# Tuning an antibody Fv against long neurotoxin LNTX8

The target was long neurotoxin LNTX8 from Ophiophagus hannah.

Target sequence: TKCYKTGERIISETCPPGQDLCYMKTWCDVFCGSRGRVVELGCTATCPTVKPHEQITCCSTDNCNPHPKMKQR

Starting Fv, numbered sequentially along each chain: VH: EVQLLQSGAELVRPGALVKLSCKASGFDIILFVNHWVKQRPEQGLEWFGWINPQEDKTIYDPKFQGKASITADTSSNTAYLQLSSLTSEDTAVYYCAGTRYGSTYFSYWGQGTSVTVSS VL: DVLMTQTPLSLPVSLGDQASISCRSSQSLLDSKGINLLEWYLQKPGQSPKLLIYKGSTRASGVPDRFSGSGSGTDFTLKISRVEAEDLGVYYCFQGFQLPETFGGGTKLEIK

Computed backbone of the complex, before any changes:
């Protein structure tokens, strides 16, 4: 499975063996009111439960986890 | 190689409008807050605004409201600064700089663009 | 606005001296987790500013250990234990915690 992954850039990479899901995780930090939520993209083996201030979505098809702004183009 | 490359020096007349660019390479501006900082000749640094491309949000220091307009084009990976109604007070070097979401420090700085307003 | 007051404005030194630069903010820069959101930058002649210290006392990657940051809340100090020629330039403290973001007025470190 290929997923988008955040680093300095957003790149599509083949996931490591055993990590067949893509995820998008978002959370608020101290700047959430002014700068918005932090977005992290990557691969995971299972869709984890997250802390109360975190949100996650998981999916299983190639590149199913685009950055929200990529969808708005 | 990660860098912010700013457009070239501008020599303009009072009352004119100028648009400066700040192109990122090696990182995606959608993942960063893009700030603009002014430095008048022989003077200190003065922050005056940022754009958050993720949220389509722009914040300005009130002193620069109406003077500066900050935009970004994520498809070209470039931020822009437009300065209007130029006066001698606007003669300065203008830096763009980037912070990661969740931090306050500037990870990357452009080389600066000199704007000279002369009569 | 958070006023950032640096002293001194000019700091002449001999190479090898210790240098000390003060920054005082008009409001506390401690966040709710006890982290000081204060940075120090160096701008060498003809160059863009570069990060030296963040969170009050954490050195940025590649910054020599002769640079140290200390202080908390409203009072912060940058020390250079042994000044080298490459350290000359203007030092700025900075806060991005409250809008508008503000720099101190700068301290010029120069040779006597």
């Amino acid at each position: 499975t290929k997923c988008y992954k955040t680093g300095e850039r957003i790149i599509s990479e083949t996931c490591p063996p055993g990590q067949d899901l893509c995820y998008m995780k978002t959370w608020c930090d101290v700047f959430c009111g002014s700068r918005g939520r932090v977005v992290e993209l990557g691969c995971t083996a299972t869709c984890p439960t997250v802390k109360p201030h975190e949100q996650i979505t998981c999916c299983s098809t190639d590149n199913c986890n685009p950055h929200p702004k990529m969808k708005q183009r | 190689e990660v860098q912010l490359l700013q457009s070239g020096a501008e020599l303009v007349r009072p009352g004119a409008l100028v648009k400066l660019s700040c192109k990122a390479s090696g990182f995606d501006i959608i993942l960063f807050v893009n700030h603009w900082v002014k430095q008048r000749p022989e003077q200190g640094l003065e922050w005056f605004g940022w754009i958050n491309p993720q949220e389509d949000k722009t914040i300005y220091d009130p002193k620069f409201q109406g003077k500066a307009s900050i935009t970004a084009d994520t498809s070209s990976n470039t931020a822009y600064l437009q300065l209007s109604s130029l006066t001698s007070e606007d003669t300065a070097v203008y830096y763009c700089a980037g912070t990661r979401y969740g931090s306050t420090y500037f990870s990357y700085w452009g080389q600066g663009t000199s704007v000279t307003v002369s009569s | 606005d958070v006023l950032m007051t640096q002293t001194p404005l000019s700091l002449p030194v001999s190479l090898g001296d210790q240098a000390s630069i003060s920054c005082r903010s008009s409001q506390s820069l401690l966040d709710s987790k006890g982290i000081n959101l204060l940075e120090w930058y160096l701008q060498k002649p003809g160059q863009s500013p570069k990060l030296l210290i963040y969170k009050g006392s954490t050195r940025a990657s590649g910054v020599p250990d002769r640079f140290s940051g200390s202080g908390s809340g409203t009072d912060f100090t940058l020390k250079i234990s042994r000044v080298e020629a490459e350290d000359l330039g203007v030092y700025y403290c900075f806060q991005g915690f409250q809008l508008p973001e503000t720099f101190g007025g700068g301290t010029k470190l120069e040779i006597k």

All structures and binding outcomes here came from prediction rather than measurement.

## Trial 1: VL L99E

VL L99E, in CDR-L3, was expected to enhance affinity. Leu99 had no steady contact with the toxin, while Glu99 grazed target Ser34 and Arg35. A carboxylate near an arginine may be electrostatically helpful, but no salt bridge appeared, and such faint contact left the gain largely unexplained. This design became the reference, the best so far and the base for the next trial.

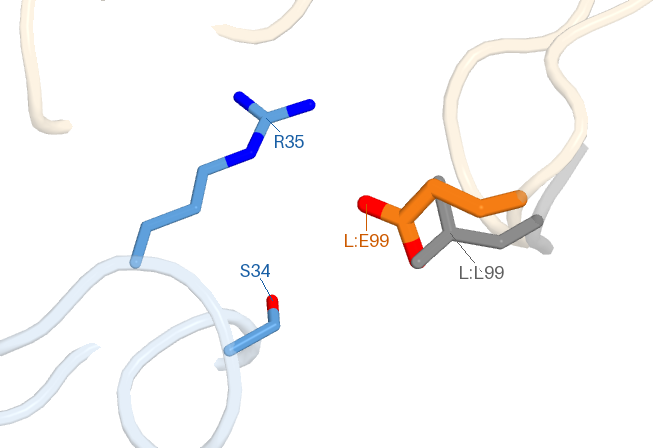
VL L99E near target Ser34 and Arg35, with the old side chain gray, the new one orange and target residues blue. These views use one predicted model apiece and draw its polar contacts as dashes; the text goes by what most predictions agree on, which may be fewer bonds.

## Trial 2: VH P53A and VL L37Y

VH P53A with VL L37Y left predicted affinity about the same. In CDR-H2, Ala53 only brushed target Lys69, as proline had. In CDR-L1, Leu37 had just reached target Phe31, whereas Tyr37 packed against both Val30 and Phe31, and VL Phe97 also met Phe31. An aromatic ring suits such a hydrophobic patch, yet the pair brought no net benefit and was dropped.

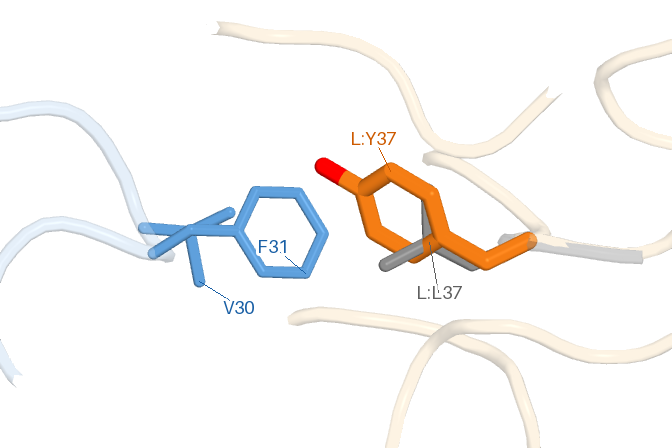
VL L37Y beside target Val30 and Phe31.

## Trial 3: VH G102Q

The calculation was indifferent to VH G102Q in CDR-H3. The glycine's backbone hydrogen bond to target Asp29 gave way to glutamine packing against Val38. VH Tyr101 gained a backbone hydrogen bond to target Arg35, while VL Glu101 lost its salt bridge to that arginine. These exchanges may have cancelled out, and the reference stood.

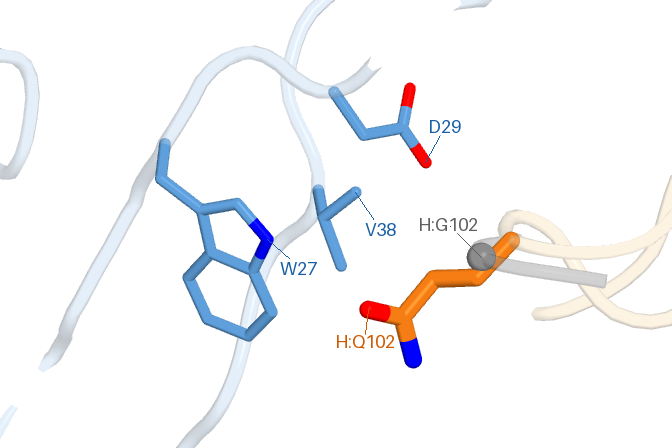
VH G102Q with target Trp27, Asp29 and Val38.

## Trial 4: VH G26S and VL D31S

Combining VH G26S and VL D31S made no clear difference in silico. Ser26 in CDR-H1 skimmed target Glu8 and Arg9 as glycine had, and neighboring VH Ser25 gained a backbone hydrogen bond to Arg9. In CDR-L1, Ser31 lost the aspartate's faint contact with target Val30. Both positions appeared peripheral, and neither change was kept.

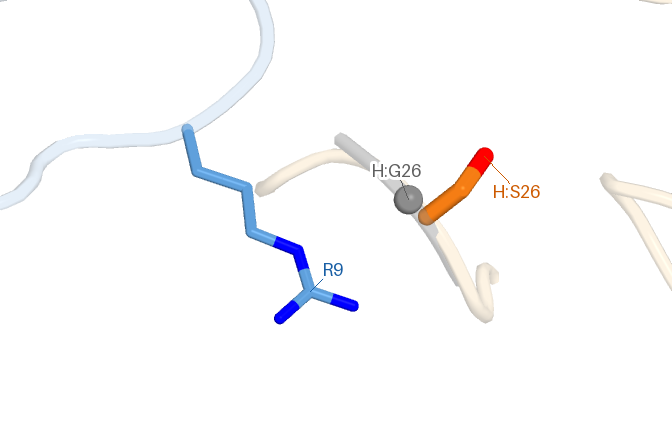
VH G26S near target Arg9.

## Trial 5: VH F27L and VH N52Y

VH F27L together with VH N52Y was predicted to destabilize the complex. Leu27 in CDR-H1 still lay against target Glu8. In CDR-H2, however, the hydrogen bond from Asn52 to the backbone of target Arg35 became mere packing by tyrosine. VH Gly102 also lost its bond to target Asp29, while VH Phe32 and Gln54 gained packing on Glu8 and Val39, respectively. Losing the well-placed amide was a plausible cause, though the changes were not separated. Both were discarded.

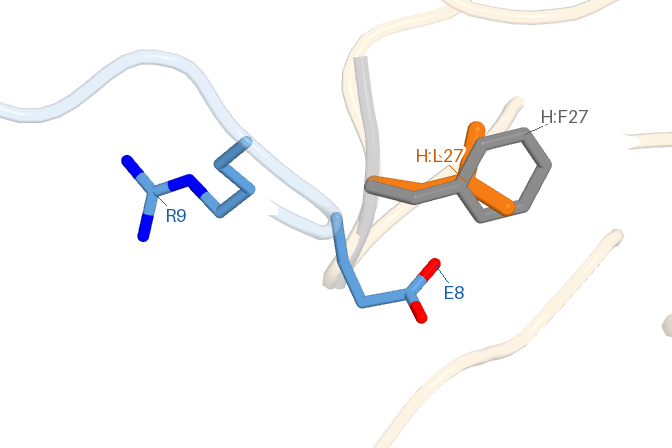
VH F27L beside target Glu8 and Arg9.

## Trial 6: VH Q54R

VH Q54R, in CDR-H2, underperformed in silico and was not kept. Gln54 had hydrogen-bonded to target His67 and the backbone of Arg37. Arginine retained the backbone bond but only packed against His67 and Lys69. VH Asp56 lost its salt bridge to Lys69, and VH Ile30 left His67, although VH Tyr101 gained packing on Arg35. A long cation probably fitted this already basic surface less well than a neutral amide.

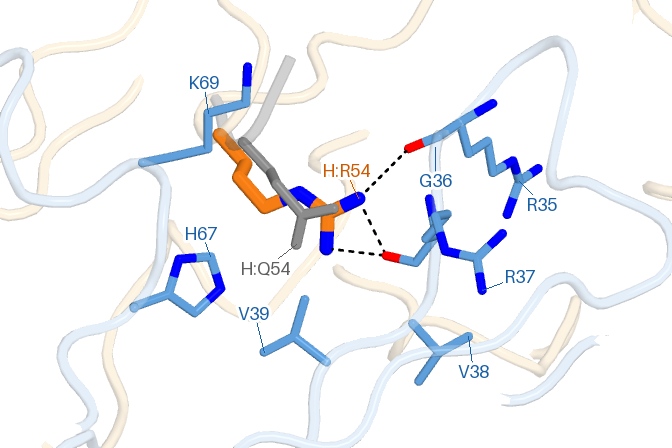
VH Q54R among target Arg35 to Val39, His67 and Lys69.

## Trial 7: VL E101Q

With VL E101Q in CDR-L3, expected affinity held about level. Glu101 had formed a salt bridge with target Arg35, which the uncharged glutamine hardly reached. The bridge therefore seemed dispensable, perhaps because pairing charges only just repays the cost of taking them out of water. The reference kept glutamate.

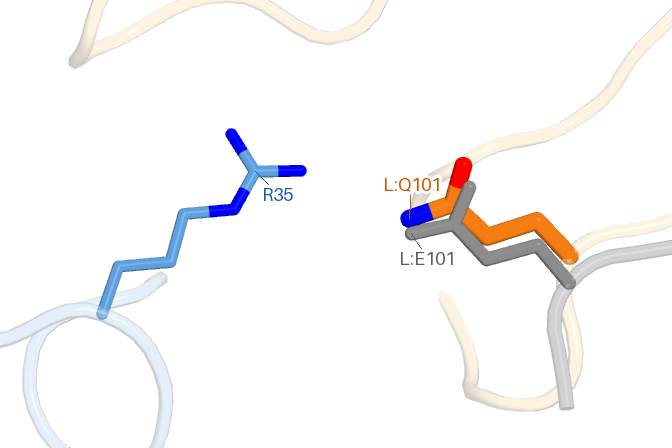
VL E101Q beside target Arg35.

## Trial 8: VH D56Y and VH T99I

VH D56Y plus VH T99I was neither favored nor disfavored by the calculation. Tyr56 in CDR-H2 gave up the aspartate's salt bridge to target Lys69 and found no steady partner. Ile99 in CDR-H3 grazed Arg35, like threonine. Hydrogen bonds from VH Gln54 to His67 and VH Gly102 to Asp29 disappeared, but VH Ile30, Asn52 and Gln54 gained packing on target Met70, Arg35 and Lys69, respectively. That packing may have compensated, and the lost bridge alone now looked insufficient to explain the Q54R result. The pair was set aside.

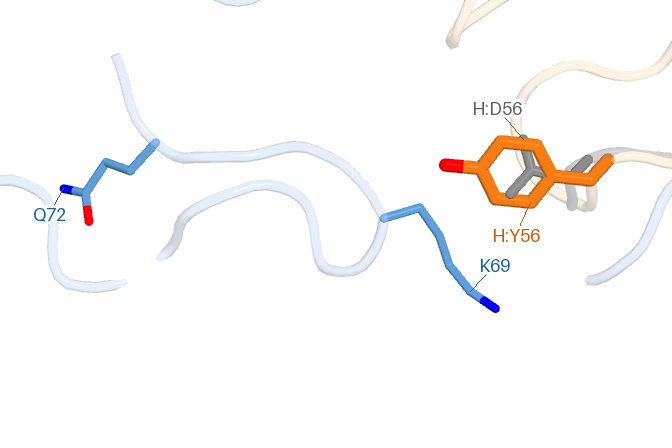
VH D56Y near target Lys69 and Gln72.

## Trial 9: VL I35T

VL I35T, in CDR-L1, performed about like the reference in silico. Neither isoleucine nor threonine steadily touched the toxin, so the added polarity probably mattered little. VL Asp31 settled against target Val30 without evident benefit, and the change was not adopted.

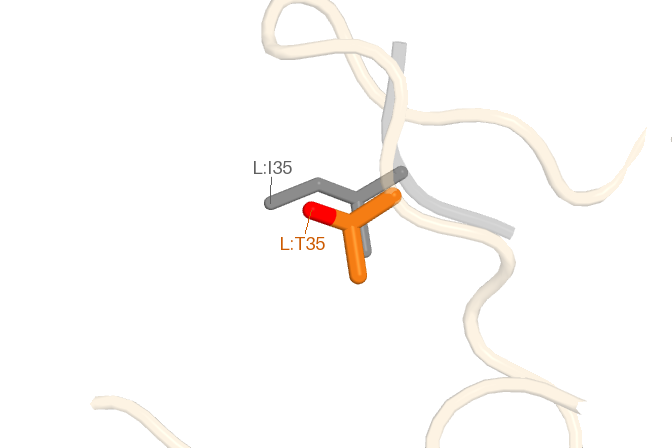
VL I35T, with no target residue close enough to draw.

## Trial 10: VH I30Y and VH E55D

The design carrying VH I30Y and VH E55D was expected to be a far weaker binder. In CDR-H1, Tyr30 kept the isoleucine's contacts with target His67 and Lys69 and added Ile10, Met70 and Arg73. In CDR-H2, the shorter Asp55 lost the glutamate's packing on target Gly36. VH Gln54 also lost its bond to the Arg37 backbone, and VH Asp56 its bridge to Lys69. The bulky ring, the shortened acid or both may have unseated CDR-H2, which wider contact did not offset. Both changes were rejected.

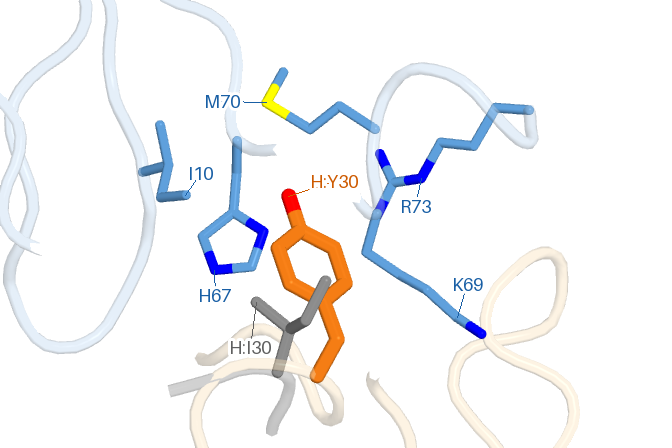
VH I30Y among target Ile10, His67, Lys69, Met70 and Arg73.

## Trial 11: VH W50T

VH W50T, in CDR-H2, was expected to reduce affinity. The tryptophan had rested against target Ser34 and Arg35, while threonine made no steady contact, and VH Lys57 lost its hydrogen bond to the Ser34 backbone. New packing by VH Leu31, Asn52 and Ile59 did not make up the difference. The broad indole probably filled space beside this helical stretch that a small side chain could not, so tryptophan stayed.

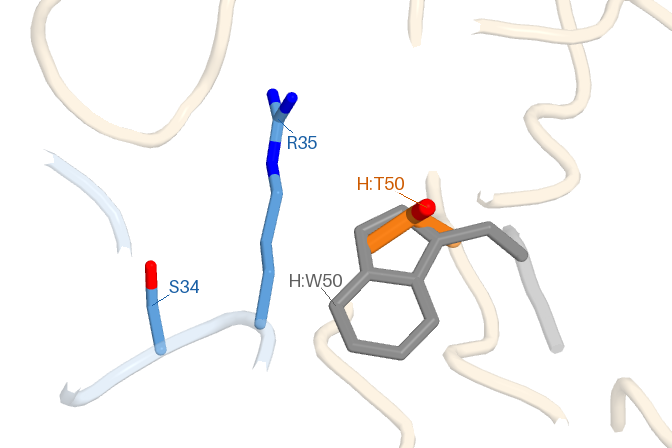
VH W50T beside target Ser34 and Arg35.

## Trial 12: VH V33L

VH V33L, in CDR-H1, was predicted to stabilize the complex. In the reference, Val33 only grazed target Arg35, but the longer leucine packed against it, and VL Leu37 closed onto target Phe31. Meanwhile, VH Trp50 stopped packing on Arg35, VL Glu101 lost its salt bridge and VH Gly102 lost its bond to Asp29. Arginine has a nonpolar stem, and a snugger hydrophobic fit against it may have outweighed those losses. This design became the reference.

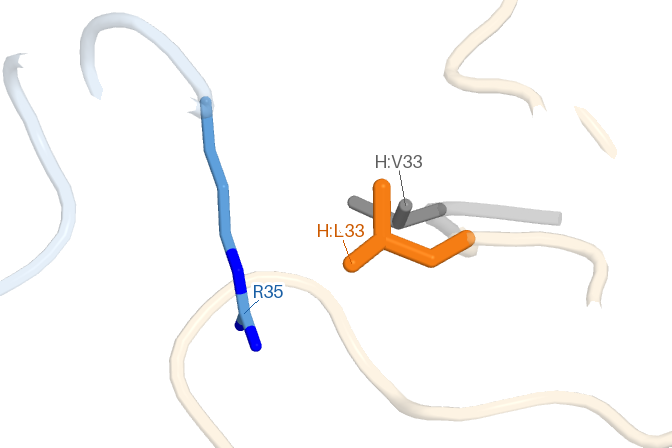
VH V33L against target Arg35.

## Trial 13: VL I35T with VH Leu33 in place

Repeated on the new reference, VL I35T left the predicted stability of the complex essentially unchanged. This CDR-L1 position again made no steady target contact with either side chain, and isoleucine remained.

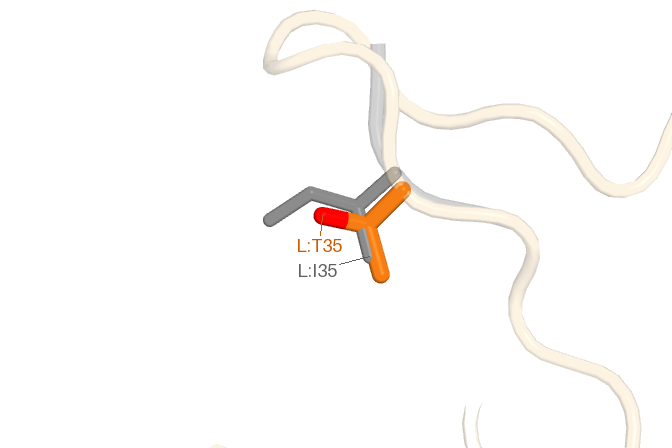
VL I35T, again with no target residue near enough to show.

## Trial 14: VH Y101H and VL D31T

VH Y101H with VL D31T outperformed the reference in silico. In CDR-H3, Tyr101 had packed against target Arg35 and Val38, which the smaller histidine only brushed. In CDR-L1, Thr31 lost the aspartate's slight contact with target Val30.

The new bonds appeared elsewhere. VL Gly96 made a backbone hydrogen bond to Arg35, VL Glu101 regained its salt bridge, and VH Arg100 traded a salt bridge with target Glu8 for a hydrogen bond to the Gly7 backbone. A smaller ring may have let Arg35 settle toward VL, but neither change was tested alone. Both entered the reference.

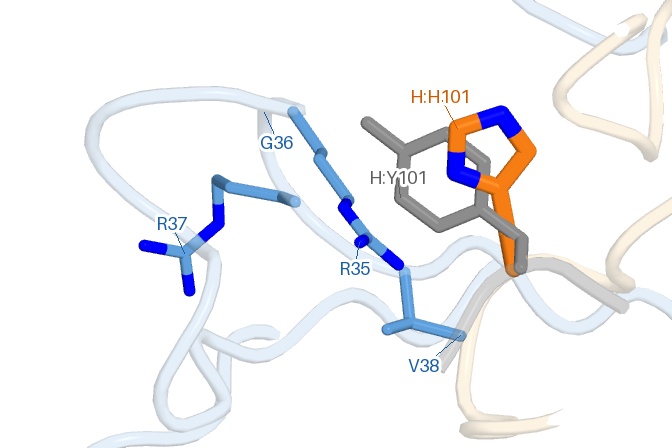
VH Y101H beside target Arg35, Gly36, Arg37 and Val38.

## Trial 15: VH T104S and VL L37Y

VH T104S and VL L37Y together had little effect on expected affinity. Ser104 in CDR-H3 retained the threonine's packing on target Phe31. Tyr37 in CDR-L1 reached both Val30 and Phe31, where leucine met only Phe31. As in trial 2, a pair including this tyrosine covered more of the patch without a net gain, and it was not kept.

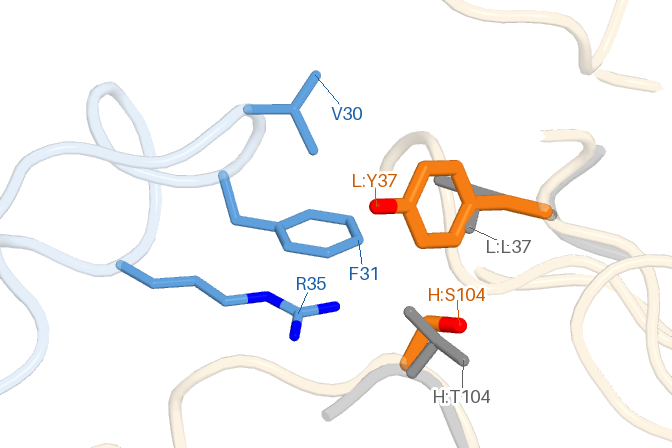
VL L37Y and VH T104S around target Val30, Phe31 and Arg35.

## Trial 16: VL E99M

VL E99M, in CDR-L3, was expected to bind about as well as the reference. Methionine lost the glutamate's light touch on target Ser34 and Arg35. VL Gly96 and Glu101 lost their bonds to Arg35, while VH His101 packed against it instead. Negative charge at VL position 99 was thus apparently unnecessary here, which weakened a purely electrostatic reading of trial 1. Glutamate was retained.

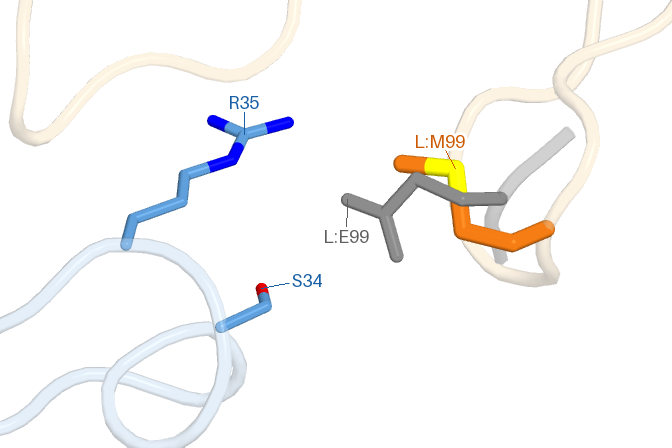
VL E99M near target Ser34 and Arg35.

## Trial 17: VH D28W

The calculation disfavored VH D28W in CDR-H1. Tryptophan preserved the backbone-to-backbone hydrogen bond with target Glu8 and the packing on Arg9, but replaced the aspartate's hydrogen bond to the Ile10 backbone with packing. VH Ile30 left His67, and the bonds from VH Arg100 to Gly7 and VL Gly96 to Arg35 vanished. VH Arg100 bridged to Glu8 again, and VH Trp50 and Lys57 met Ser34. The edge of this target strand probably needed a small hydrogen-bond acceptor more than a large ring, and the change was dropped.

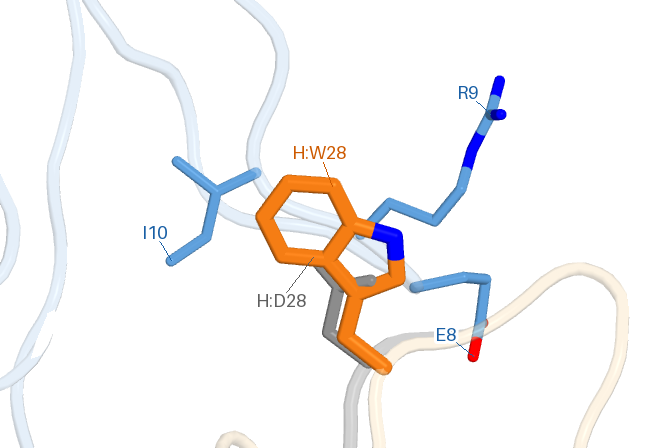
VH D28W beside target Glu8, Arg9 and Ile10.

## The final design

The best design came from trial 14 and carried VH V33L, VH Y101H, VL D31T and VL L99E. It was expected to be a far stronger binder than the starting Fv, and its interface was predicted with confidence.

Final sequences: VH: EVQLLQSGAELVRPGALVKLSCKASGFDIILFLNHWVKQRPEQGLEWFGWINPQEDKTIYDPKFQGKASITADTSSNTAYLQLSSLTSEDTAVYYCAGTRHGSTYFSYWGQGTSVTVSS VL: DVLMTQTPLSLPVSLGDQASISCRSSQSLLTSKGINLLEWYLQKPGQSPKLLIYKGSTRASGVPDRFSGSGSGTDFTLKISRVEAEDLGVYYCFQGFQEPETFGGGTKLEIK

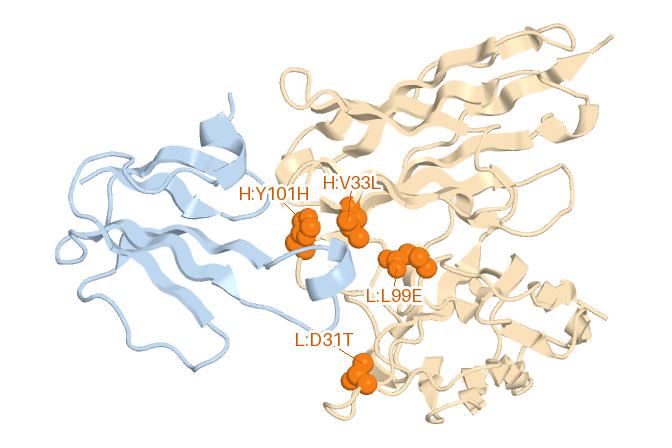
The final complex, with the target pale blue, the binder pale orange and side chains that differ from the start as orange spheres.

## What the predictions favored against LNTX8

The predictions favored a close fit around target Arg35: leucine at VH 33 to pack against it, VH Asn52 to bond to its backbone, and tryptophan rather than threonine at VH 50. Histidine at VH 101 was favored in combination with VL Thr31. VL Gly96 and Glu101 also bound Arg35, although their bonds could be lost without a clear penalty.

On either side, the calculations preferred compact polar groups that bonded to the target backbone, namely VH Asp28 at Ile10 and VH Gln54 at Arg37. VH Ile30 supplied packing at His67 and Lys69. VH Thr104, VL Leu37 and VL Phe97 covered target Val30 and Phe31, where extra aromatic contact showed no advantage.

The predictions argued against tryptophan at VH 28, arginine at VH 54, and the VH pairs F27L with N52Y and, most strongly, I30Y with E55D. Overall, they favored snug packing and preserved hydrogen bonds to the target backbone over added bulk or any single salt bridge.